# A nanobody against a Micrococcales GntR family regulator

An arginine in a loop of the target stood out at this site, meeting the nanobody through both its side chain and its backbone. The target was a GntR family transcriptional regulator from Micrococcales, possibly a single domain of the protein. All structures were computer models, and all effects on binding were predicted from them rather than measured.

Target sequence: MITLDAADPTPPFEQIRRQLTDEIRSGRLAHGYRLPSVRQLAGDLGIAAGTVARAYAELEQQGLLESSRAGTRVGDIAPIAPEALVAARLYAAALKGLGVGLDDAIRAVRVEWTAAT

Starting nanobody: EVQLVESGGGLVQPGGSLRLSCAASGRISNILFMGWYRQAPGKGRELVAGIDGDTGVTGYADSVKGRFTISRDNAKNTLYLQMNSLRPEDTAVYYCAFELPRETLLPRGDYIYWGQGTLVTVSS

Here is the predicted structure of the unmutated complex.
Amino acid sequence: MITLDAADPTPPFEQIRRQLTDEIRSGRLAHGYRLPSVRQLAGDLGIAAGTVARAYAELEQQGLLESSRAGTRVGDIAPIAPEALVAARLYAAALKGLGVGLDDAIRAVRVEWTAAT
Amino acid sequence: EVQLVESGGGLVQPGGSLRLSCAASGRISNILFMGWYRQAPGKGRELVAGIDGDTGVTGYADSVKGRFTISRDNAKNTLYLQMNSLRPEDTAVYYCAFELPRETLLPRGDYIYWGQGTLVTVSS
Repeated sequence: MITLDAADPTPPFEQIRRQLTDEIRSGRLAHGYRLPSVRQLAGDLGIAAGTVARAYAELEQQGLLESSRAGTRVGDIAPIAPEALVAARLYAAALKGLGVGLDDAIRAVRVEWTAAT
Repeated sequence: EVQLVESGGGLVQPGGSLRLSCAASGRISNILFMGWYRQAPGKGRELVAGIDGDTGVTGYADSVKGRFTISRDNAKNTLYLQMNSLRPEDTAVYYCAFELPRETLLPRGDYIYWGQGTLVTVSS
């Protein structure tokens, strides 16, 4: 589900790009899934069409989306490896149970990743 | 629409075993992930075991590794949790969850479906 947070300093196009990346890389949007048109999504989100168009264009450059005369579809991109997704689910559930927020959960991973040799 | 029904909970002594079942019904295809969660009184819900729907890769919380085994029966769309060497701290309501691909981006399409839960009590 795409949601915009006006209080988040992240620009709306980046919020859209990030959320679509997550949905594609997790497999929640499968290869070949037909996205809404730029106009449809912009209308549903209450934002300018150019904002959605920028997000779609960046995702196309990354191979996550493919455009044709028939519309925009999820590209042929390998999802995150199943082992990594299962590990991430366990990690997220454990930290949520401890009341740890998303930012700290990500920071802890970043700290441990850069410390490993 | 997907419905999940858990069974197999009950009262058991420490060191005992239970086997939980989660039967899924409705329109089910392309399962992404299946998991057993638990929620003890006054605590958040935690994932204790999960299995990837495509590859069958499993994962376990550290607190249950070596004691719990997750498995599935694809023909029956049934998820199991074998719980051995049960401890009082395993006392919780156990929920199964299935994750399916979204059918729609807007309006919100649910991707995770929950059962109503089954109570496991480990006490002497």

Residues were numbered sequentially along each chain, without an antibody numbering scheme. That arginine, target Arg28, touched binder Leu32 in CDR1 and hydrogen-bonded with Tyr111 and the backbone of Arg102 in CDR3. Arg102 also formed a salt bridge with target Glu23, while binder Leu105 and Leu106 lay against target Ile2, Pro36, Leu41 and Asp44.

On a helical stretch of the target, Arg89 paired with binder Glu99 and rested against Phe33 and framework Leu47. Binder Asp52, Thr55 and Val57 in CDR2 covered target Pro82.

Each variant was built on the baseline, the best design up to that point, and replaced it only if predicted to bind better.

## CDR3 position 106 and the CDR1 aromatic

The Leu106Asn variant was predicted to bind about as well as the starting design. Leucine had rested on target Leu41 and Asp44, whereas the polar asparagine found no stable partner. Binder Leu105 traded target Ile2 for Leu29, and binder Arg108 left target Met1. The leucine's contacts apparently contributed little.

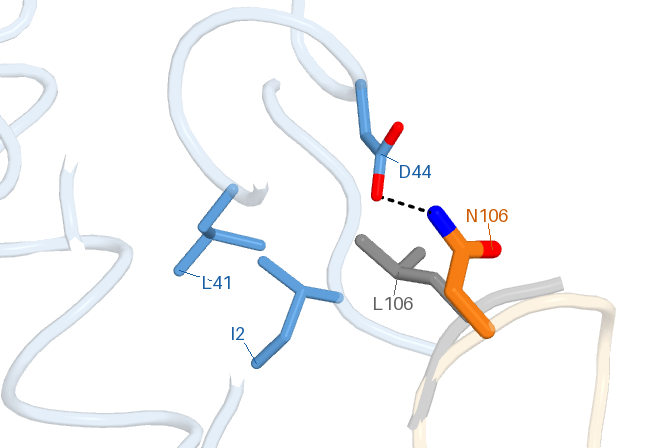
Leu106Asn near target Ile2, Leu41 and Asp44, with the old side chain gray, the new one orange and target residues blue. Throughout, dashed lines are the polar contacts of just the one model drawn; only those that persist from model to model count as bonds in the text.

The Phe33Pro variant engaged the target far less strongly than the baseline in the prediction. The phenyl ring had lain against target Arg89, and with proline no reliable binding pose emerged. Proline removes the aromatic face and restricts the backbone, and either change could have been responsible.

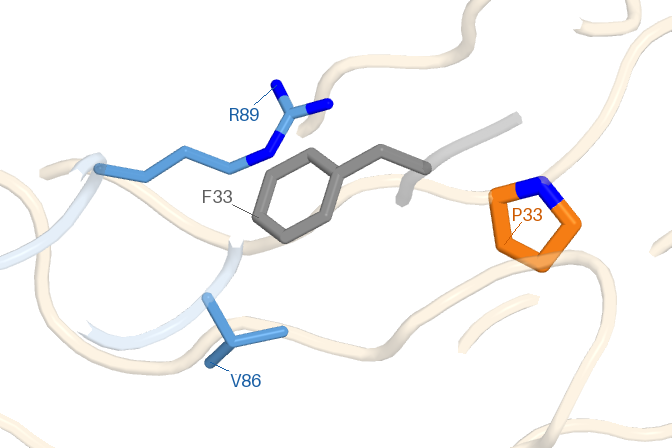
Phe33Pro laid onto the earlier design's pose, with target Val86 and Arg89.

Once Phe33Tyr was introduced, the predicted interaction weakened sharply, and the model could not place the binder with confidence. Tyrosine retains the ring that had met target Arg89, so aromatic character alone was insufficient. There may have been no room or partner for the added hydroxyl.

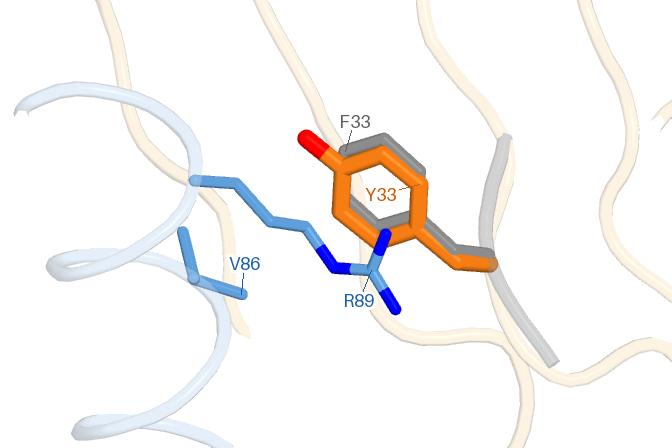
Phe33Tyr with target Val86 and Arg89.

With Leu106Met, predicted binding was about the same. The flexible methionine kept contact with target Asp44 but not Leu41, and binder Leu105 picked up target Leu29. As with asparagine, giving up Leu41 carried no evident cost.

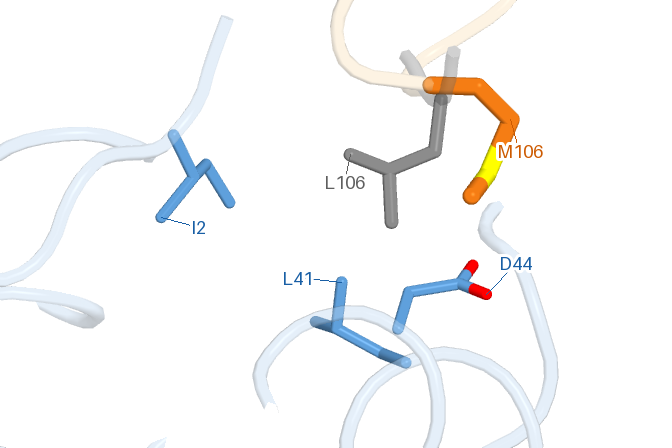
Leu106Met with target Ile2, Leu41 and Asp44.

The Phe33Leu + Tyr111Trp variant was computed to engage the target much more weakly, with no dependable pose. It removed both the ring beside target Arg89 and the tyrosine that had hydrogen-bonded to and leaned on target Arg28. This variant alone could not apportion the loss.

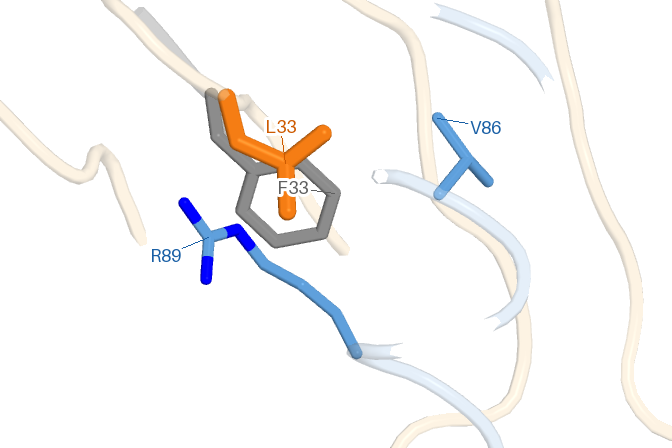
Phe33Leu with target Val86 and Arg89.

## CDR2 and the CDR3 loop

On introducing Pro101Asp + Glu103Tyr, the modelled interaction weakened greatly and the pose became uncertain. Binder Pro101 had only grazed target Gly27 and Arg28, and Glu103 had only grazed target Tyr33. Such faint contacts did not explain the loss, although altered charge or shape in CDR3 might have.

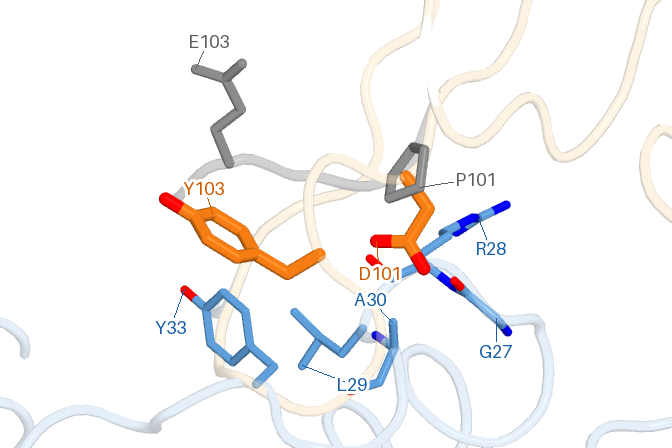
Pro101Asp + Glu103Tyr laid onto the earlier design's pose, with target Gly27, Arg28, Leu29, Ala30 and Tyr33.

Thr55Asn + Leu106Pro was predicted to bind far worse, again without a trustworthy pose. Threonine had touched target Pro82, and leucine target Leu41 and Asp44. Proline might have distorted CDR3, or asparagine fitted poorly against Pro82, but neither edit was tested alone.

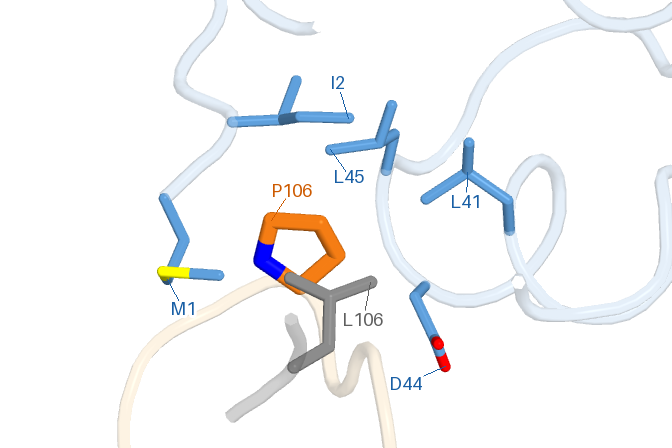
Leu106Pro with target Met1, Ile2, Leu41, Asp44 and Leu45.

The Gly59Pro variant engaged the target much less strongly in the model, which found no convincing placement. This CDR2 glycine had been in marginal contact with target Val86 and Leu90. A rigid ring in place of the smallest residue may have crowded that helix or disturbed the binder's backbone.

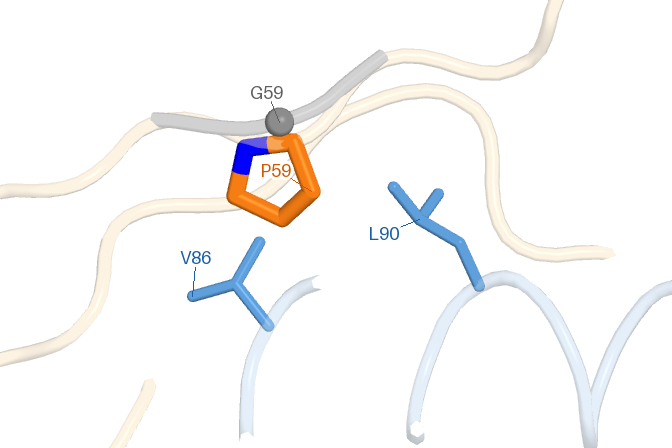
Gly59Pro laid onto the earlier design's pose, with target Val86 and Leu90.

Once Thr55Ser was introduced, the predicted interaction strengthened, and this variant became the baseline. Serine sat against target Pro82 just as threonine had, so the contacts did not explain the gain. Dropping the methyl branch while keeping the hydroxyl may have eased the fit.

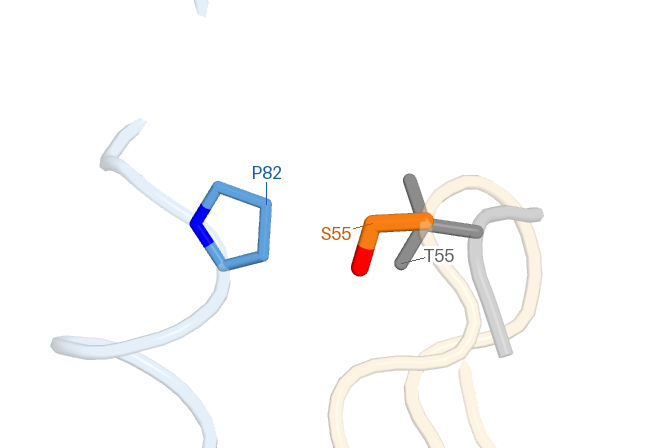
Thr55Ser with target Pro82.

Glu99Trp + Pro101Gln was expected to bind far worse than the new baseline, and its pose was unresolved. Bulky, neutral tryptophan could not reproduce the glutamate's salt bridge with target Arg89. That was a plausible cause, though the glutamine, replacing a proline at the fringe of target Gly27 and Arg28, could not be excluded.

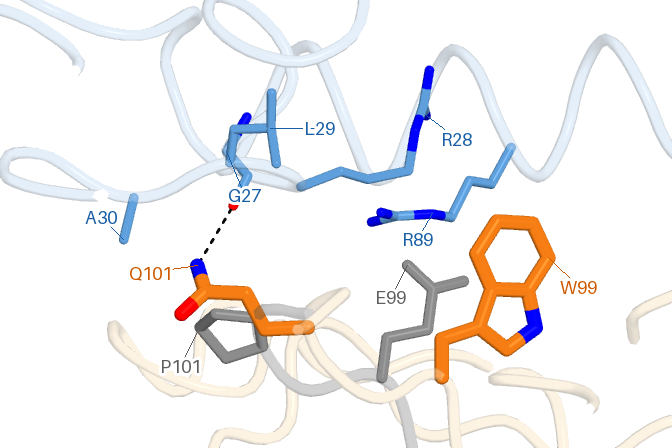
Glu99Trp + Pro101Gln with target Gly27, Arg28, Leu29, Ala30 and Arg89.

The Pro101Tyr variant was predicted to engage the target about as strongly as the baseline. Tyrosine spread over target Gly27, Arg28 and Ala30, where proline had made little contact. Binder Glu99 gained a salt bridge with Arg28, Arg102 settled against the same residue, and Leu105 formed a backbone hydrogen bond with target Ile2. However, binder Leu32 left Gly27, and Leu106 left target Pro36 and Leu41. The gains and losses may have cancelled, and proline was retained.

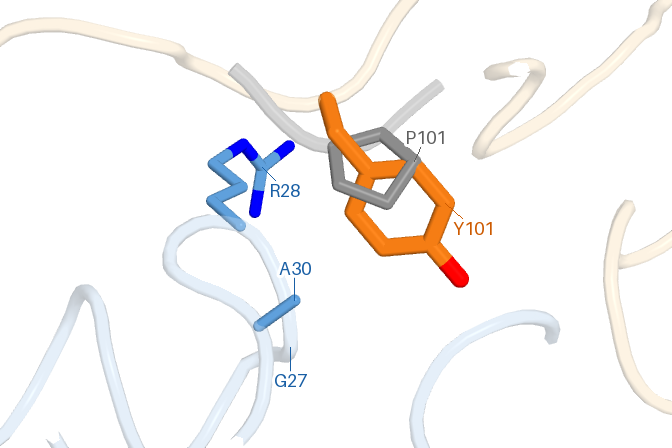
Pro101Tyr with target Gly27, Arg28 and Ala30.

After Thr58Leu, the modelled interaction was essentially unaltered. Both side chains only skimmed target Val86, although neighbouring binder Val57 now rested on it. This CDR2 position was probably too peripheral for extra hydrophobic bulk to matter.

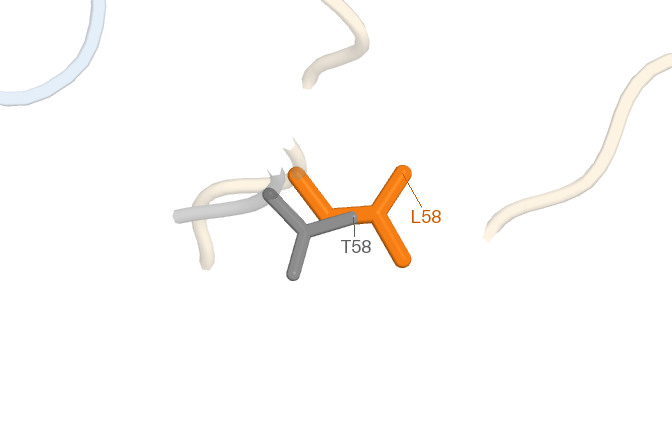
Thr58Leu, with no target residue close enough to be drawn.

## CDR3 against the target's N-terminal region

Leu106Ser was predicted to bind about as well as the baseline, in which leucine touched target Pro36, Leu41 and Asp44. The small, polar serine held none of these steadily, and binder Arg108 lost target Met1. This again suggested that the leucine's packing was dispensable.

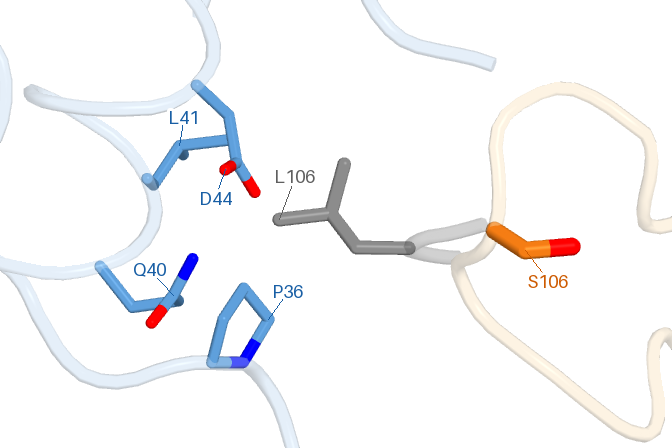
Leu106Ser with target Pro36, Gln40, Leu41 and Asp44.

The Leu106Ser + Arg108Glu variant matched the baseline in computed binding. Serine gave up the leucine's contacts and merely brushed target Met1, while glutamate, unlike the arginine that had lain on Met1, had no consistent partner. Binder Leu105 gained target Leu29. Since serine alone had been neutral, the charge reversal at position 108 appeared to be tolerated too.

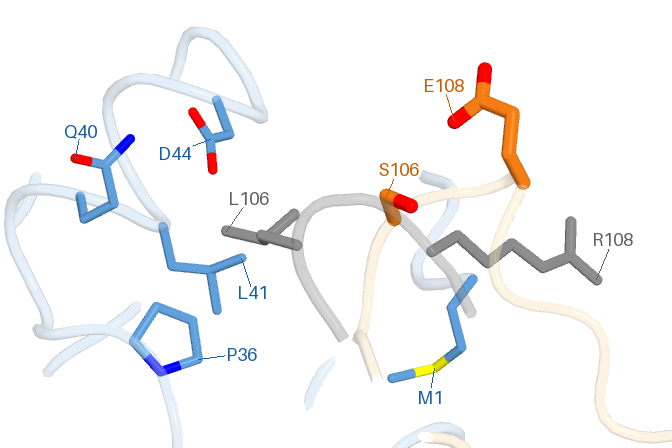
Leu106Ser + Arg108Glu with target Met1, Pro36, Gln40, Leu41 and Asp44.

Once Pro101Arg + Thr104Ser was introduced, the predicted interaction strengthened, and both edits entered the baseline. Arginine, a good hydrogen-bond donor, bonded to the backbone of target Gly27, which proline had scarcely reached. Serine, like threonine, remained at the edge of target Tyr33.

As with Pro101Tyr, binder Glu99 and Arg102 gained contacts with target Arg28, and Leu105 bonded to the backbone of target Ile2. Binder Arg102 lost target Leu29, Leu105 its hydrogen bond to target Tyr33, and Leu106 target Pro36. The bond to Gly27, absent with tyrosine, was a possible source of the gain, but neither edit was isolated.

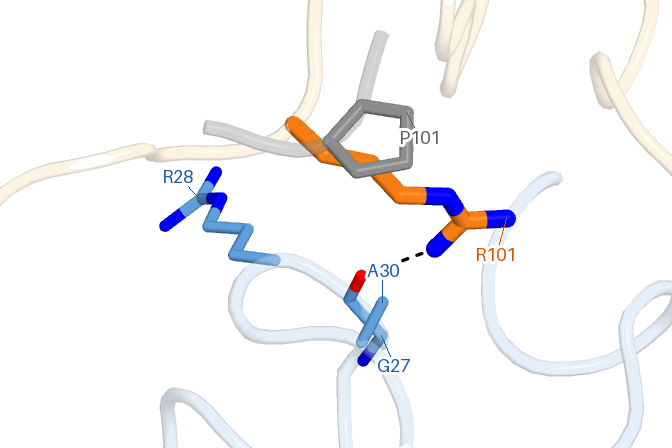
Pro101Arg with target Gly27, Arg28 and Ala30.

## CDR1 and the contact with target Asp44

Leu32Ile was predicted to bind better and was carried forward. Leucine had touched target Gly27 and Arg28, whereas isoleucine touched only Arg28, and binder Arg101 now lay along target Arg28 and Ala30. Moving the branch closer to the backbone may have left room for that arginine to settle.

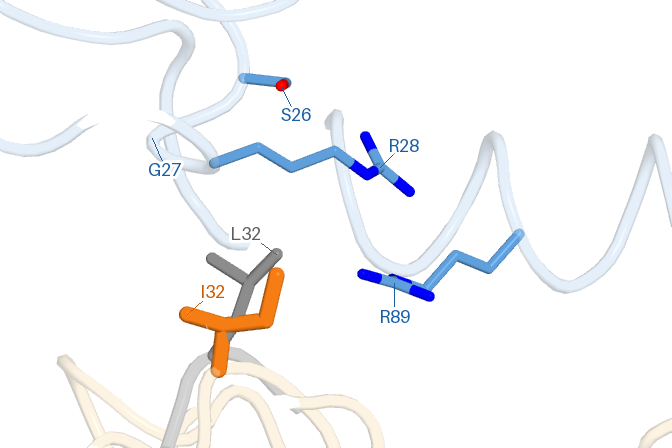
Leu32Ile with target Ser26, Gly27, Arg28 and Arg89.

On this baseline, the Leu106Met variant engaged the target with about the same predicted strength. Leucine now touched only target Asp44, and methionine extended to Leu45 as well. The added hydrophobic contact brought no clear benefit, so leucine stayed.

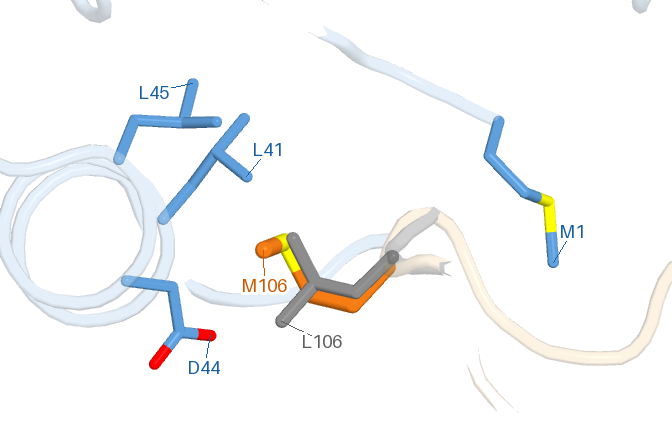
Leu106Met with target Met1, Leu41, Asp44 and Leu45.

With Phe33Leu introduced alone, the predicted interaction weakened sharply, and the edit was dropped. Leucine still touched target Arg89, so the contact as such did not account for the difference. Together with the proline and tyrosine variants, this suggested a need for the particular shape of an unsubstituted phenyl ring, perhaps for stacking with the arginine or supporting the binder's loops.

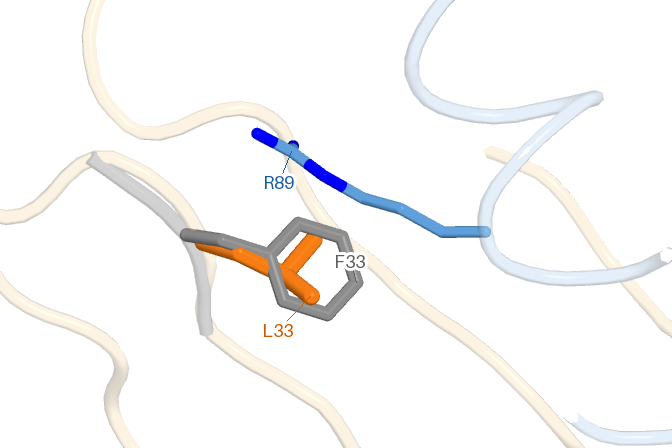
Phe33Leu with target Arg89.

## What the target wants from a binder

The best design carried Leu32Ile + Thr55Ser + Pro101Arg + Thr104Ser. It was predicted to bind far better than the starting nanobody, with a confidently modelled interface.

Final nanobody: EVQLVESGGGLVQPGGSLRLSCAASGRISNIIFMGWYRQAPGKGRELVAGIDGDSGVTGYADSVKGRFTISRDNAKNTLYLQMNSLRPEDTAVYYCAFELRRESLLPRGDYIYWGQGTLVTVSS

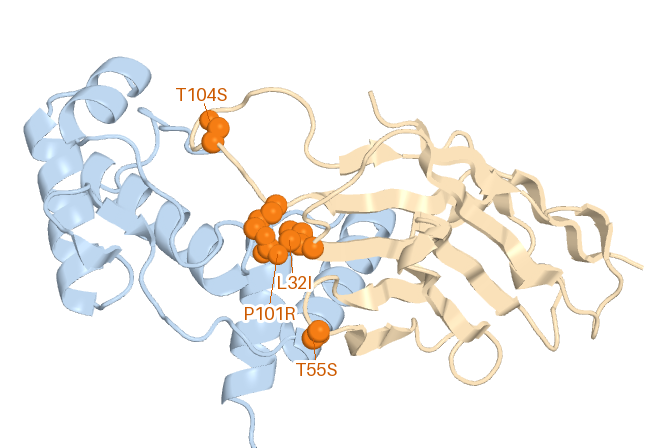
The final complex, with the target pale blue, the binder pale orange and side chains that differ from the start as orange spheres.

The predictions favored a binder built around target Arg28 and Arg89. Phenylalanine at binder position 33 lay against Arg89, and acidic Glu99 paired with both arginines. Around Arg28, they favored branched, nonpolar Ile32 and the long hydrogen-bond donor Arg101, the latter tested only with Ser104. Against target Pro82, a small serine was preferred at position 55.

Several unedited binder residues completed the modelled interface, though their requirements went untested. Arg102 paired with target Glu23, and Leu105 occupied a largely nonpolar patch of target Leu20, Leu29, Tyr33, Pro36 and Leu41. Leu47 covered target Arg89 and Leu90, while Asp52 and Val57 met Pro82.

Binder positions 58, 106 and 108 accepted different side chains with little predicted effect. The predictions argued against proline, tyrosine or leucine at position 33 and against proline at position 59. They also disfavored Pro101Asp + Glu103Tyr, Thr55Asn + Leu106Pro and Glu99Trp + Pro101Gln, although the responsible edit in each pair remained unknown.